The target is a clan AA aspartic protease from Flavobacteriales, possibly a single domain of the full protein. The binding site combines its N-terminal tail and helix with a helix and strand near its C-terminus.

Target sequence: MSITLNKFLKESGYFTVKLNFLKTKHYSLRAEINGISGKFILDTGASNSCICTSLENKFNVITTNNVEKASSATSEISNTKISENNTIQIGKWKNKIHIISFDMSHINQTLGEKEIELVDGIIGADILKKSKAILDYKSNKLYLKIKI

Starting design, a 66-residue minibinder: MKPRPPTEEEKEQLKELLKKMIDSDEIIIIGGGVVSFEEFLKNIKEKDGIIEIIGDLDSFLTKEEE

Predicted structure:
């Protein structure tokens, strides 16, 4: 009897999303914020998921005047804004989250210099924990659990 | 040196271990590497809400076939 990790996890309510490995040694994937598709970096060290400040209108994200520090893992961000009641979808996994908005222009400048597609935001530990995520860096796969 | 394939008992142990990891509140990260099942168990690291493991789990879970 043979079973793969994919088949084993499918029996536990998981589905598979492909990851792209970037020249910057990060992994990226596509996700939807409020129904709008974007490209996001996975960062297990980011406590909160975020989008570029310049893309708030694109993703229909409405922020408040919150100056509270949002994440220590991305560290150089001191003046961020928060938005509540947003919907994120990654493949079949869909949930409500709050989203942090901050200036990511430096990151996208670096990506552009390497001729890599720009990113719209970061998917952090908040989403990865809610989805009971399994990051398979060997096979460039993300497993997300449906119905939890 | 190439590690031996895991025994059927070791494969069942892996399945039970994966079920326990999935039921935790931790993020699971699987790194690449060719290691024995014993080394796989020794390389499990848990820190800051993350479980890191190294190994070819498909190889461990699949019976050897032609």

All structures and effects on binding are estimates from structure prediction, and none has been measured. Initially, the binder's first helix lies against target Phe8, its first strand pairs with target Ala133 to Tyr137, and its third helix meets target Ile3 and Leu5. Edits always refer to the binder.

## Design 1: K15I

K15I improves predicted binding. In the binder's first helix, Lys15 rested against target Phe8, whereas Ile15 only grazes Phe8 and Ile3. Binder Asp58 gains contact with target Thr4, and binder Ile22 loses target Leu9. An uncharged side chain may suit these greasy surroundings better, although the contacts show no clear cause. The edit is kept.

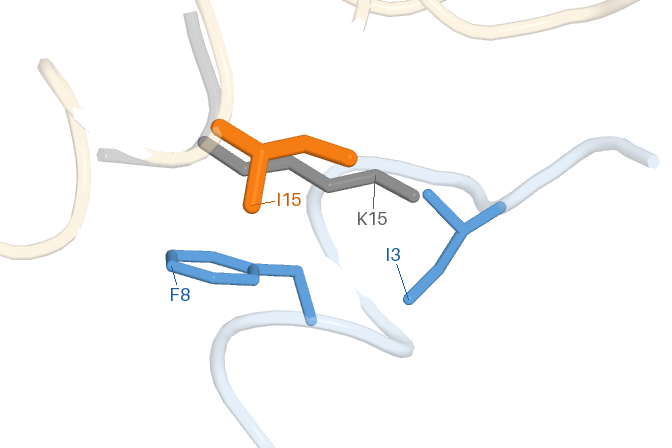
K15I near target Ile3 and Phe8, with the old side chain gray, the new one orange and target residues blue. Each close-up shows one of several predicted models, with close polar atoms joined by dashes; the text follows the consensus of the predictions, so the two can differ.

## Design 2: L14F

With L14F, the modelled interaction gets stronger. Neither side chain at this first-helix position has lasting contact with the target, so the effect is probably indirect, perhaps through the binder's own packing. Binder Leu61 now reaches target Leu5, while binder Ile22 and Asp56 lose packing against target Phe8 and Lys138, respectively. Phe14 is carried forward.

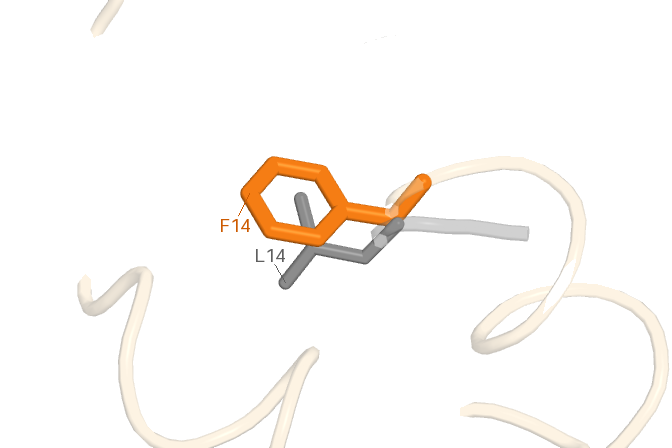
L14F, with no target residue near enough to show.

## Design 3: I27L

Predicted binding is reduced by I27L. On the binder's first strand, Ile27 touched target Ala125, Leu128 and Lys129. Leucine keeps Leu128 but trades the others for Thr44 and Ala133. New contacts from binder Ile29 and Asp48 do not compensate. Both side chains are equally large and hydrophobic, which suggests that shape matters here.

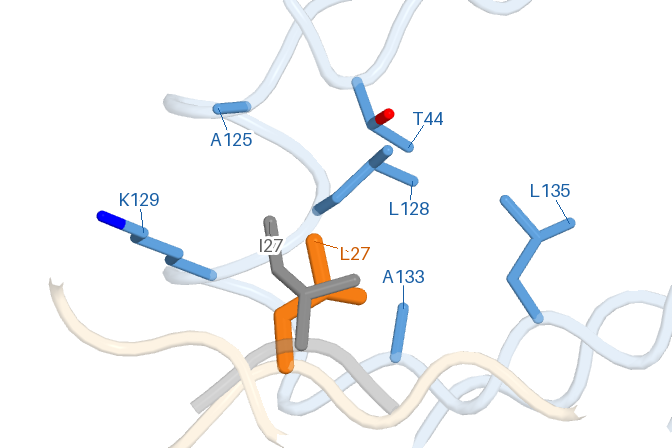
I27L among target Thr44, Ala125, Leu128, Lys129, Ala133 and Leu135.

## Design 4: I22M

I22M leaves predicted binding essentially unchanged. The longer methionine keeps the first helix's contact with target Tyr14 and adds Phe8 and Leu9, while binder Ser24 gains a backbone hydrogen bond to target Lys132. The cost of ordering a flexible side chain may offset these gains. Ile22 stays.

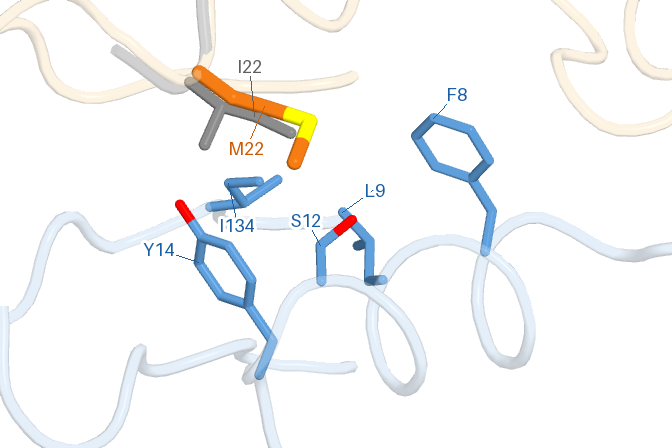
I22M beside target Phe8, Leu9, Ser12, Tyr14 and Ile134.

## Design 5: I53L

The modelled interaction holds about level with I53L. Neither residue at this position in the binder's third strand engages the target, and the conservative swap appears tolerated. It is not kept.

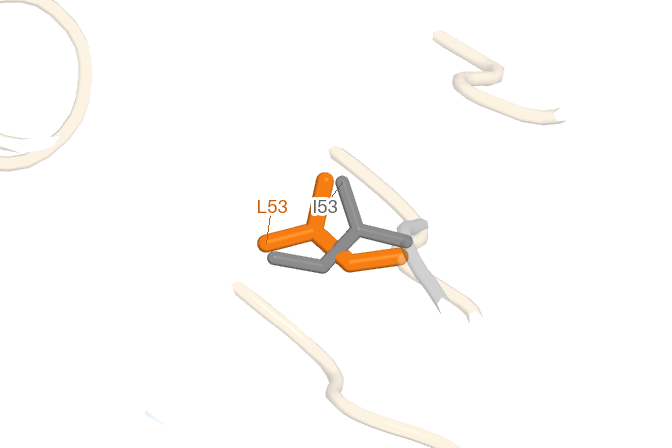
I53L, with no target residue within drawing distance.

## Design 6: D58T

D58T sharply reduces predicted binding, and the binder can no longer be placed reliably. Asp58, in its third helix, touched target Thr4 and hydrogen-bonded to the backbone of Leu5. A carboxylate suits the exposed amides at the start of a helix, and neutral threonine probably cannot cap the target's helix as well.

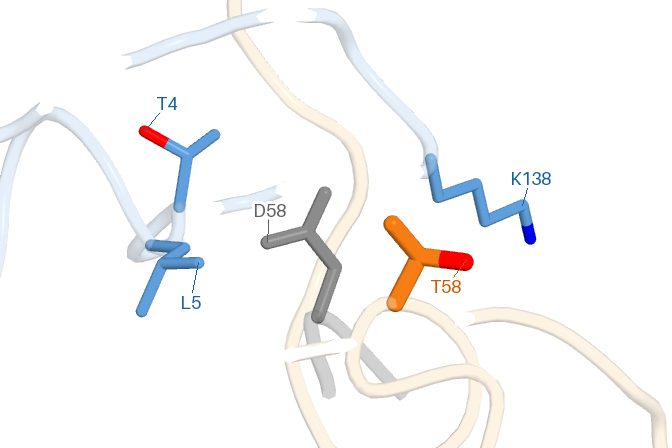
D58T near target Thr4, Leu5 and Lys138.

## Design 7: L18V + K19Q + L57S

Under L18V + K19Q + L57S, the modelled interaction gets much weaker, leaving no dependable pose. Binder Leu18 and Lys19 both lay against target Phe8, and binder Leu57 brushed target Leu5. Smaller or less hydrophobic replacements plausibly uncover this patch, but no single edit can be blamed.

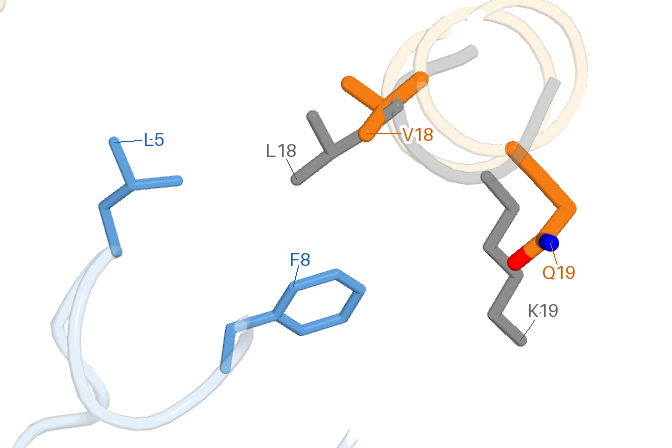
L18V and K19Q near target Leu5 and Phe8, with the variant laid onto the earlier pose.

## Design 8: Q13E + G32P + T62N

Predicted binding falls with Q13E + G32P + T62N. Binder position 13 stays clear of the target, and Pro32, like the glycine, only skims target Lys138. In the binder's tail, Asn62 keeps threonine's contact with target Ser2, adds a hydrogen bond to it and reaches Ile3. These contacts do not explain the decline, though proline might strain its loop.

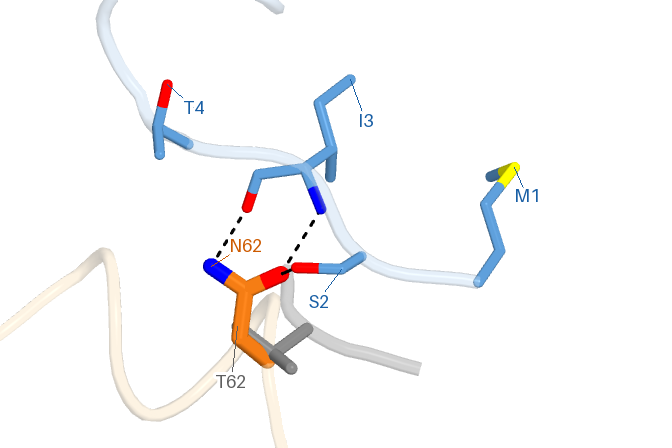
T62N alongside target Met1, Ser2, Ile3 and Thr4.

## Design 9: L18F + I27F + G32R

L18F + I27F + G32R strengthens the modelled interaction. Binder Leu18 reached only target Phe8, whereas Phe18 also covers Leu5 and Leu9. Binder Phe27 keeps target Leu128 and Lys129, gives up Ala125, and adds Thr44, Ala133 and Leu135. Binder Arg32 hydrogen-bonds to the backbone of target Tyr137.

Elsewhere, binder Asp25 settles against target Lys132, and binder Asp48 and Ile50 engage target Lys129. The aromatic rings seem to fill both hydrophobic patches more fully, although this design alone cannot apportion credit. All three edits enter the best design so far.

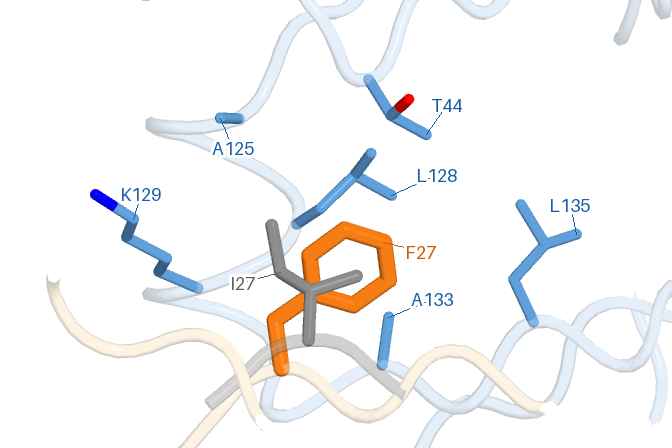
I27F amid target Thr44, Ala125, Leu128, Lys129, Ala133 and Leu135.

## Design 10: F27I

F27I reduces predicted binding. Isoleucine regains target Ala125 but loses Thr44, Ala133 and Leu135, and the contacts recently gained by binder Asp25, Asp48 and Ile50 disappear. This reversal shows that Phe27 contributes in its own right, probably by spanning the pocket and helping to seat neighbouring residues.

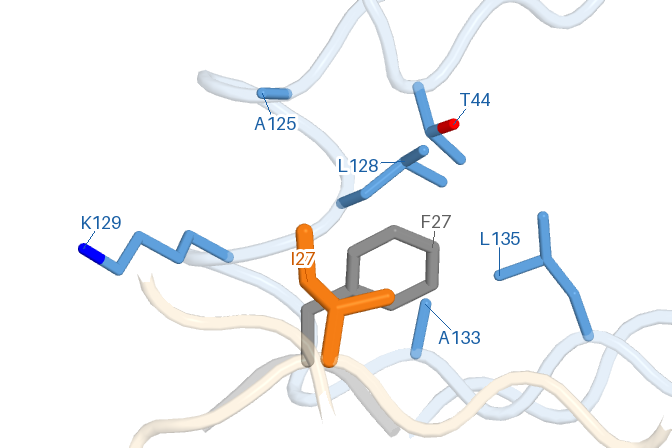
F27I with target Thr44, Ala125, Leu128, Lys129, Ala133 and Leu135.

## Design 11: E9K + G31R + T62N

With E9K + G31R + T62N, predicted binding is about the same. Binder position 9 remains away from the target. Binder Arg31 lies against target Tyr137, which glycine only grazed, but binder Arg32 loses its hydrogen bond there. Asn62 exchanges threonine's contact with target Ser2 for a faint one with Met1. Gains and losses may cancel, and the edits are dropped.

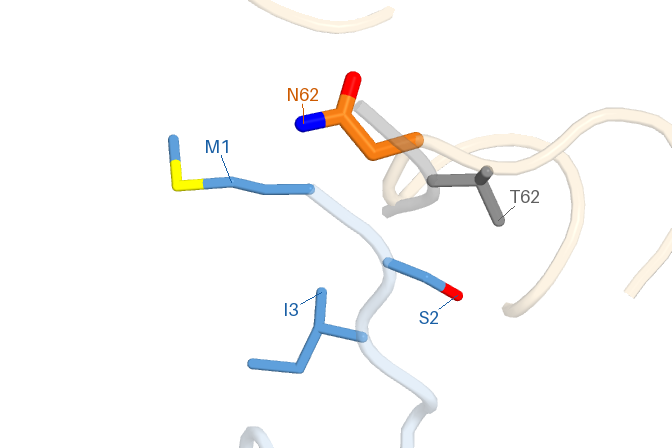
T62N near target Met1, Ser2 and Ile3.

## Design 12: D25G

The modelled interaction gets weaker with D25G. Asp25, in the loop before the binder's first strand, formed a salt bridge with target Lys132, whereas glycine offers only a backbone hydrogen bond. Binder Ile22 and Glu26 gain contacts, but binder Phe27 loses target Leu135, and binder Asp48 and Ile50 release target Lys129. Both the lost charge and a looser loop could contribute.

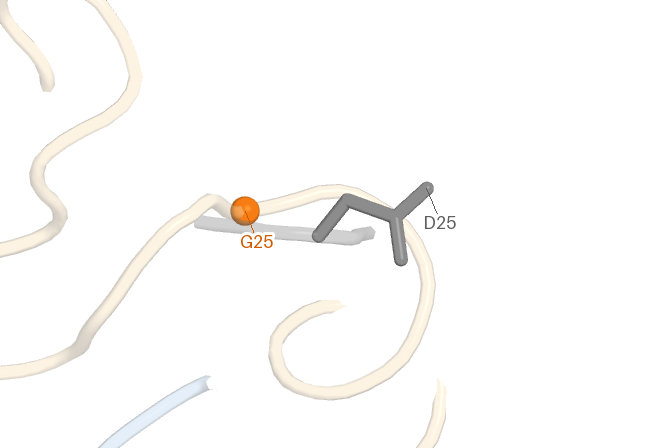
D25G, with the old binder laid onto the new pose and no target residue close enough to draw.

## Design 13: I22M

I22M, now alongside Phe18 and Phe27, makes little difference to predicted binding. Methionine again adds target Phe8 and Leu9 to Tyr14. However, binder Phe18 loses Leu9, and binder Asp25 loses its salt bridge to target Lys132. The edit seems mainly to redistribute contacts and is not kept.

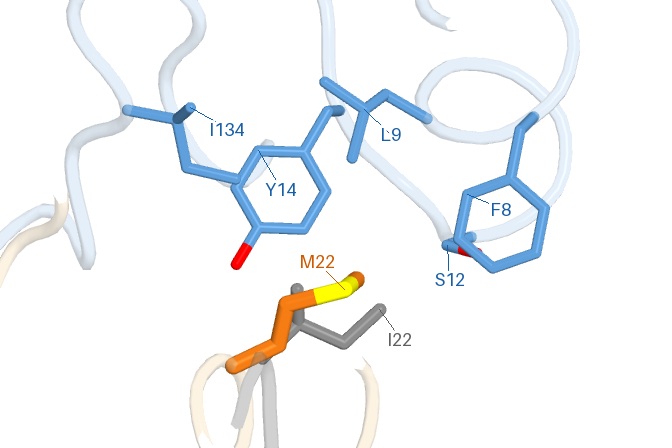
I22M next to target Phe8, Leu9, Ser12, Tyr14 and Ile134.

## Design 14: D25T + I28K + D58E

Predicted binding drops steeply with D25T + I28K + D58E, and no reliable placement emerges. Binder Thr25 cannot form the salt bridge to target Lys132. Binder Ile28 paired with the target's strand and rested on Ile134, where lysine brings a charge to a hydrophobic surface. Binder Glu58 keeps its charge but may overreach the backbone of target Leu5. Any of these could be responsible.

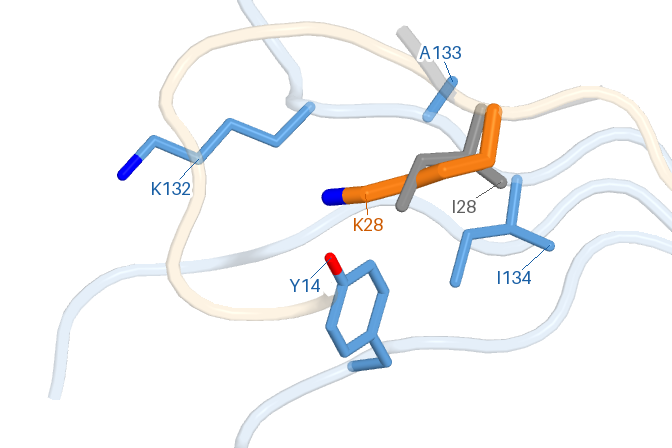
I28K near target Tyr14, Lys132, Ala133 and Ile134.

## Design 15: D58S

D58S makes the modelled interaction far weaker, and the binder's position becomes uncertain. Like threonine, serine offers a short, neutral hydroxyl where aspartate met target Thr4 and the Leu5 backbone. Serine is unbranched, so the missing carboxylate is a likelier shared cause than crowding.

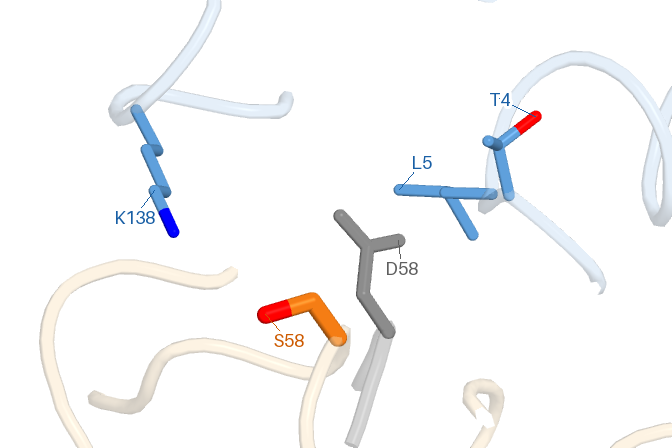
D58S beside target Thr4, Leu5 and Lys138.

## Design 16: K19F + F27V + D48Y

K19F + F27V + D48Y greatly reduces predicted binding and yields no trustworthy pose. Binder Lys19 had touched target Phe8, and binder Asp48 had a backbone hydrogen bond to target Lys129. Valine probably underfills the pocket that Phe27 occupied, consistent with F27I, but the two new aromatic residues may also interfere.

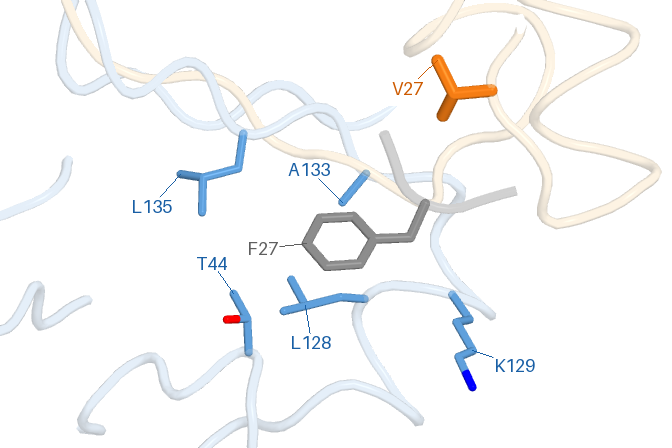
F27V near target Thr44, Leu128, Lys129, Ala133 and Leu135, with the variant laid onto the earlier pose.

## Design 17: I22M + F27P + K63A

The modelled interaction weakens greatly with I22M + F27P + K63A. Binder Met22 spreads over target Phe8 and Leu9 as before. Binder Pro27 loses target Thr44 and Leu135, and proline generally suits strands poorly. Ala63 lacks the backbone hydrogen bond that Lys63 made with target Met1, and binder Leu61 leaves target Leu5 and Phe8. Since I22M alone is neutral, the other two edits are the likelier causes.

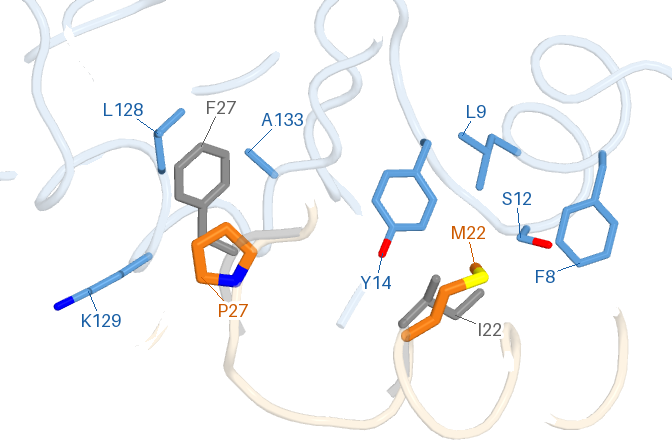
F27P and I22M with target Phe8, Leu9, Ser12, Tyr14, Leu128, Lys129 and Ala133.

## Design 18: F18L

Predicted binding is much reduced by F18L. Leucine keeps target Phe8 but no longer reaches Leu5 or Leu9. Binder Asp25 also loses packing against target Lys132, and binder Asp48 and Ile50 lose target Lys129. The same losses followed F27I, suggesting that the two rings seat the binder together.

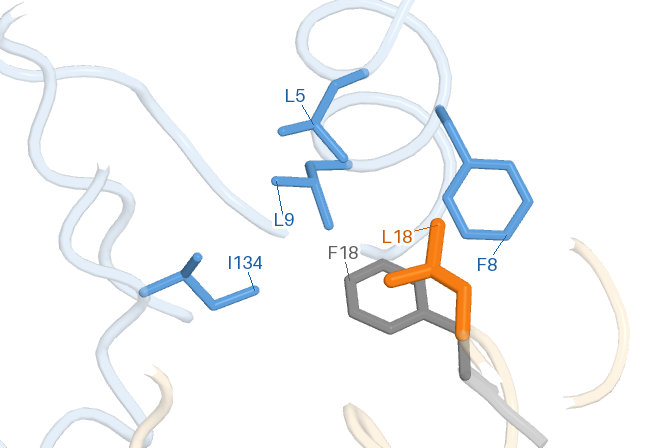
F18L near target Leu5, Phe8, Leu9 and Ile134.

## Design 19: K63L

With K63L, the modelled interaction gets far weaker, and the complex has no well-defined arrangement. Lys63, in the binder's tail, paired with target Met1 through the backbone. Leucine could in principle do the same, so the contacts do not explain so large a loss.

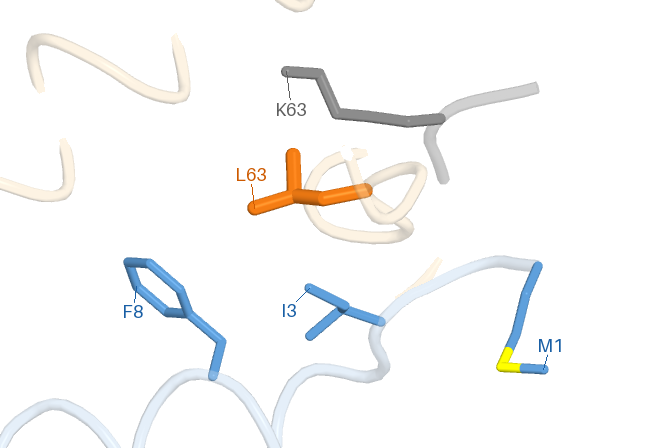
K63L near target Met1, Ile3 and Phe8.

## Final design and target preferences

Design 9 is the best overall. It carries L14F + K15I + L18F + I27F + G32R, and its predicted binding is far better than at the start, with a confidently modelled interface.

Final sequence: MKPRPPTEEEKEQFIELFKKMIDSDEFIIIGRGVVSFEEFLKNIKEKDGIIEIIGDLDSFLTKEEE

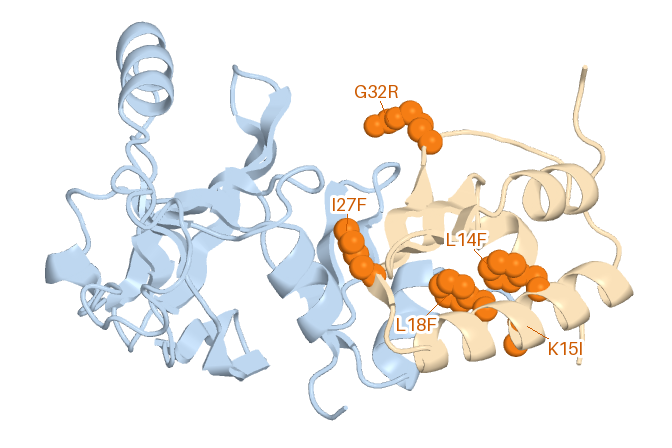
The final complex, with the target pale blue, the binder pale orange and side chains changed from the start as orange spheres.

The predictions favor an aromatic ring on each of two hydrophobic patches: binder Phe18 over target Leu5, Phe8 and Leu9, and binder Phe27 in the pocket around target Thr44, Leu128, Lys129, Ala133 and Leu135. Between them, binder Ile28 to Ile30 supply hydrophobic side chains and backbone pairing along the target's strand.

Among polar residues, the predictions favor Asp58 at the backbone of target Leu5, Asp25 opposite target Lys132, and Lys63 beside target Met1. Ile15 and Phe14 also help, apparently indirectly, while position 22 accepts isoleucine or methionine. The changes to avoid are smaller aliphatic residues at 18 or 27, serine or threonine at 58, glycine at 25 and leucine at 63. Lysine at 28 and proline at 27 are also suspect, although each was tested only alongside other edits.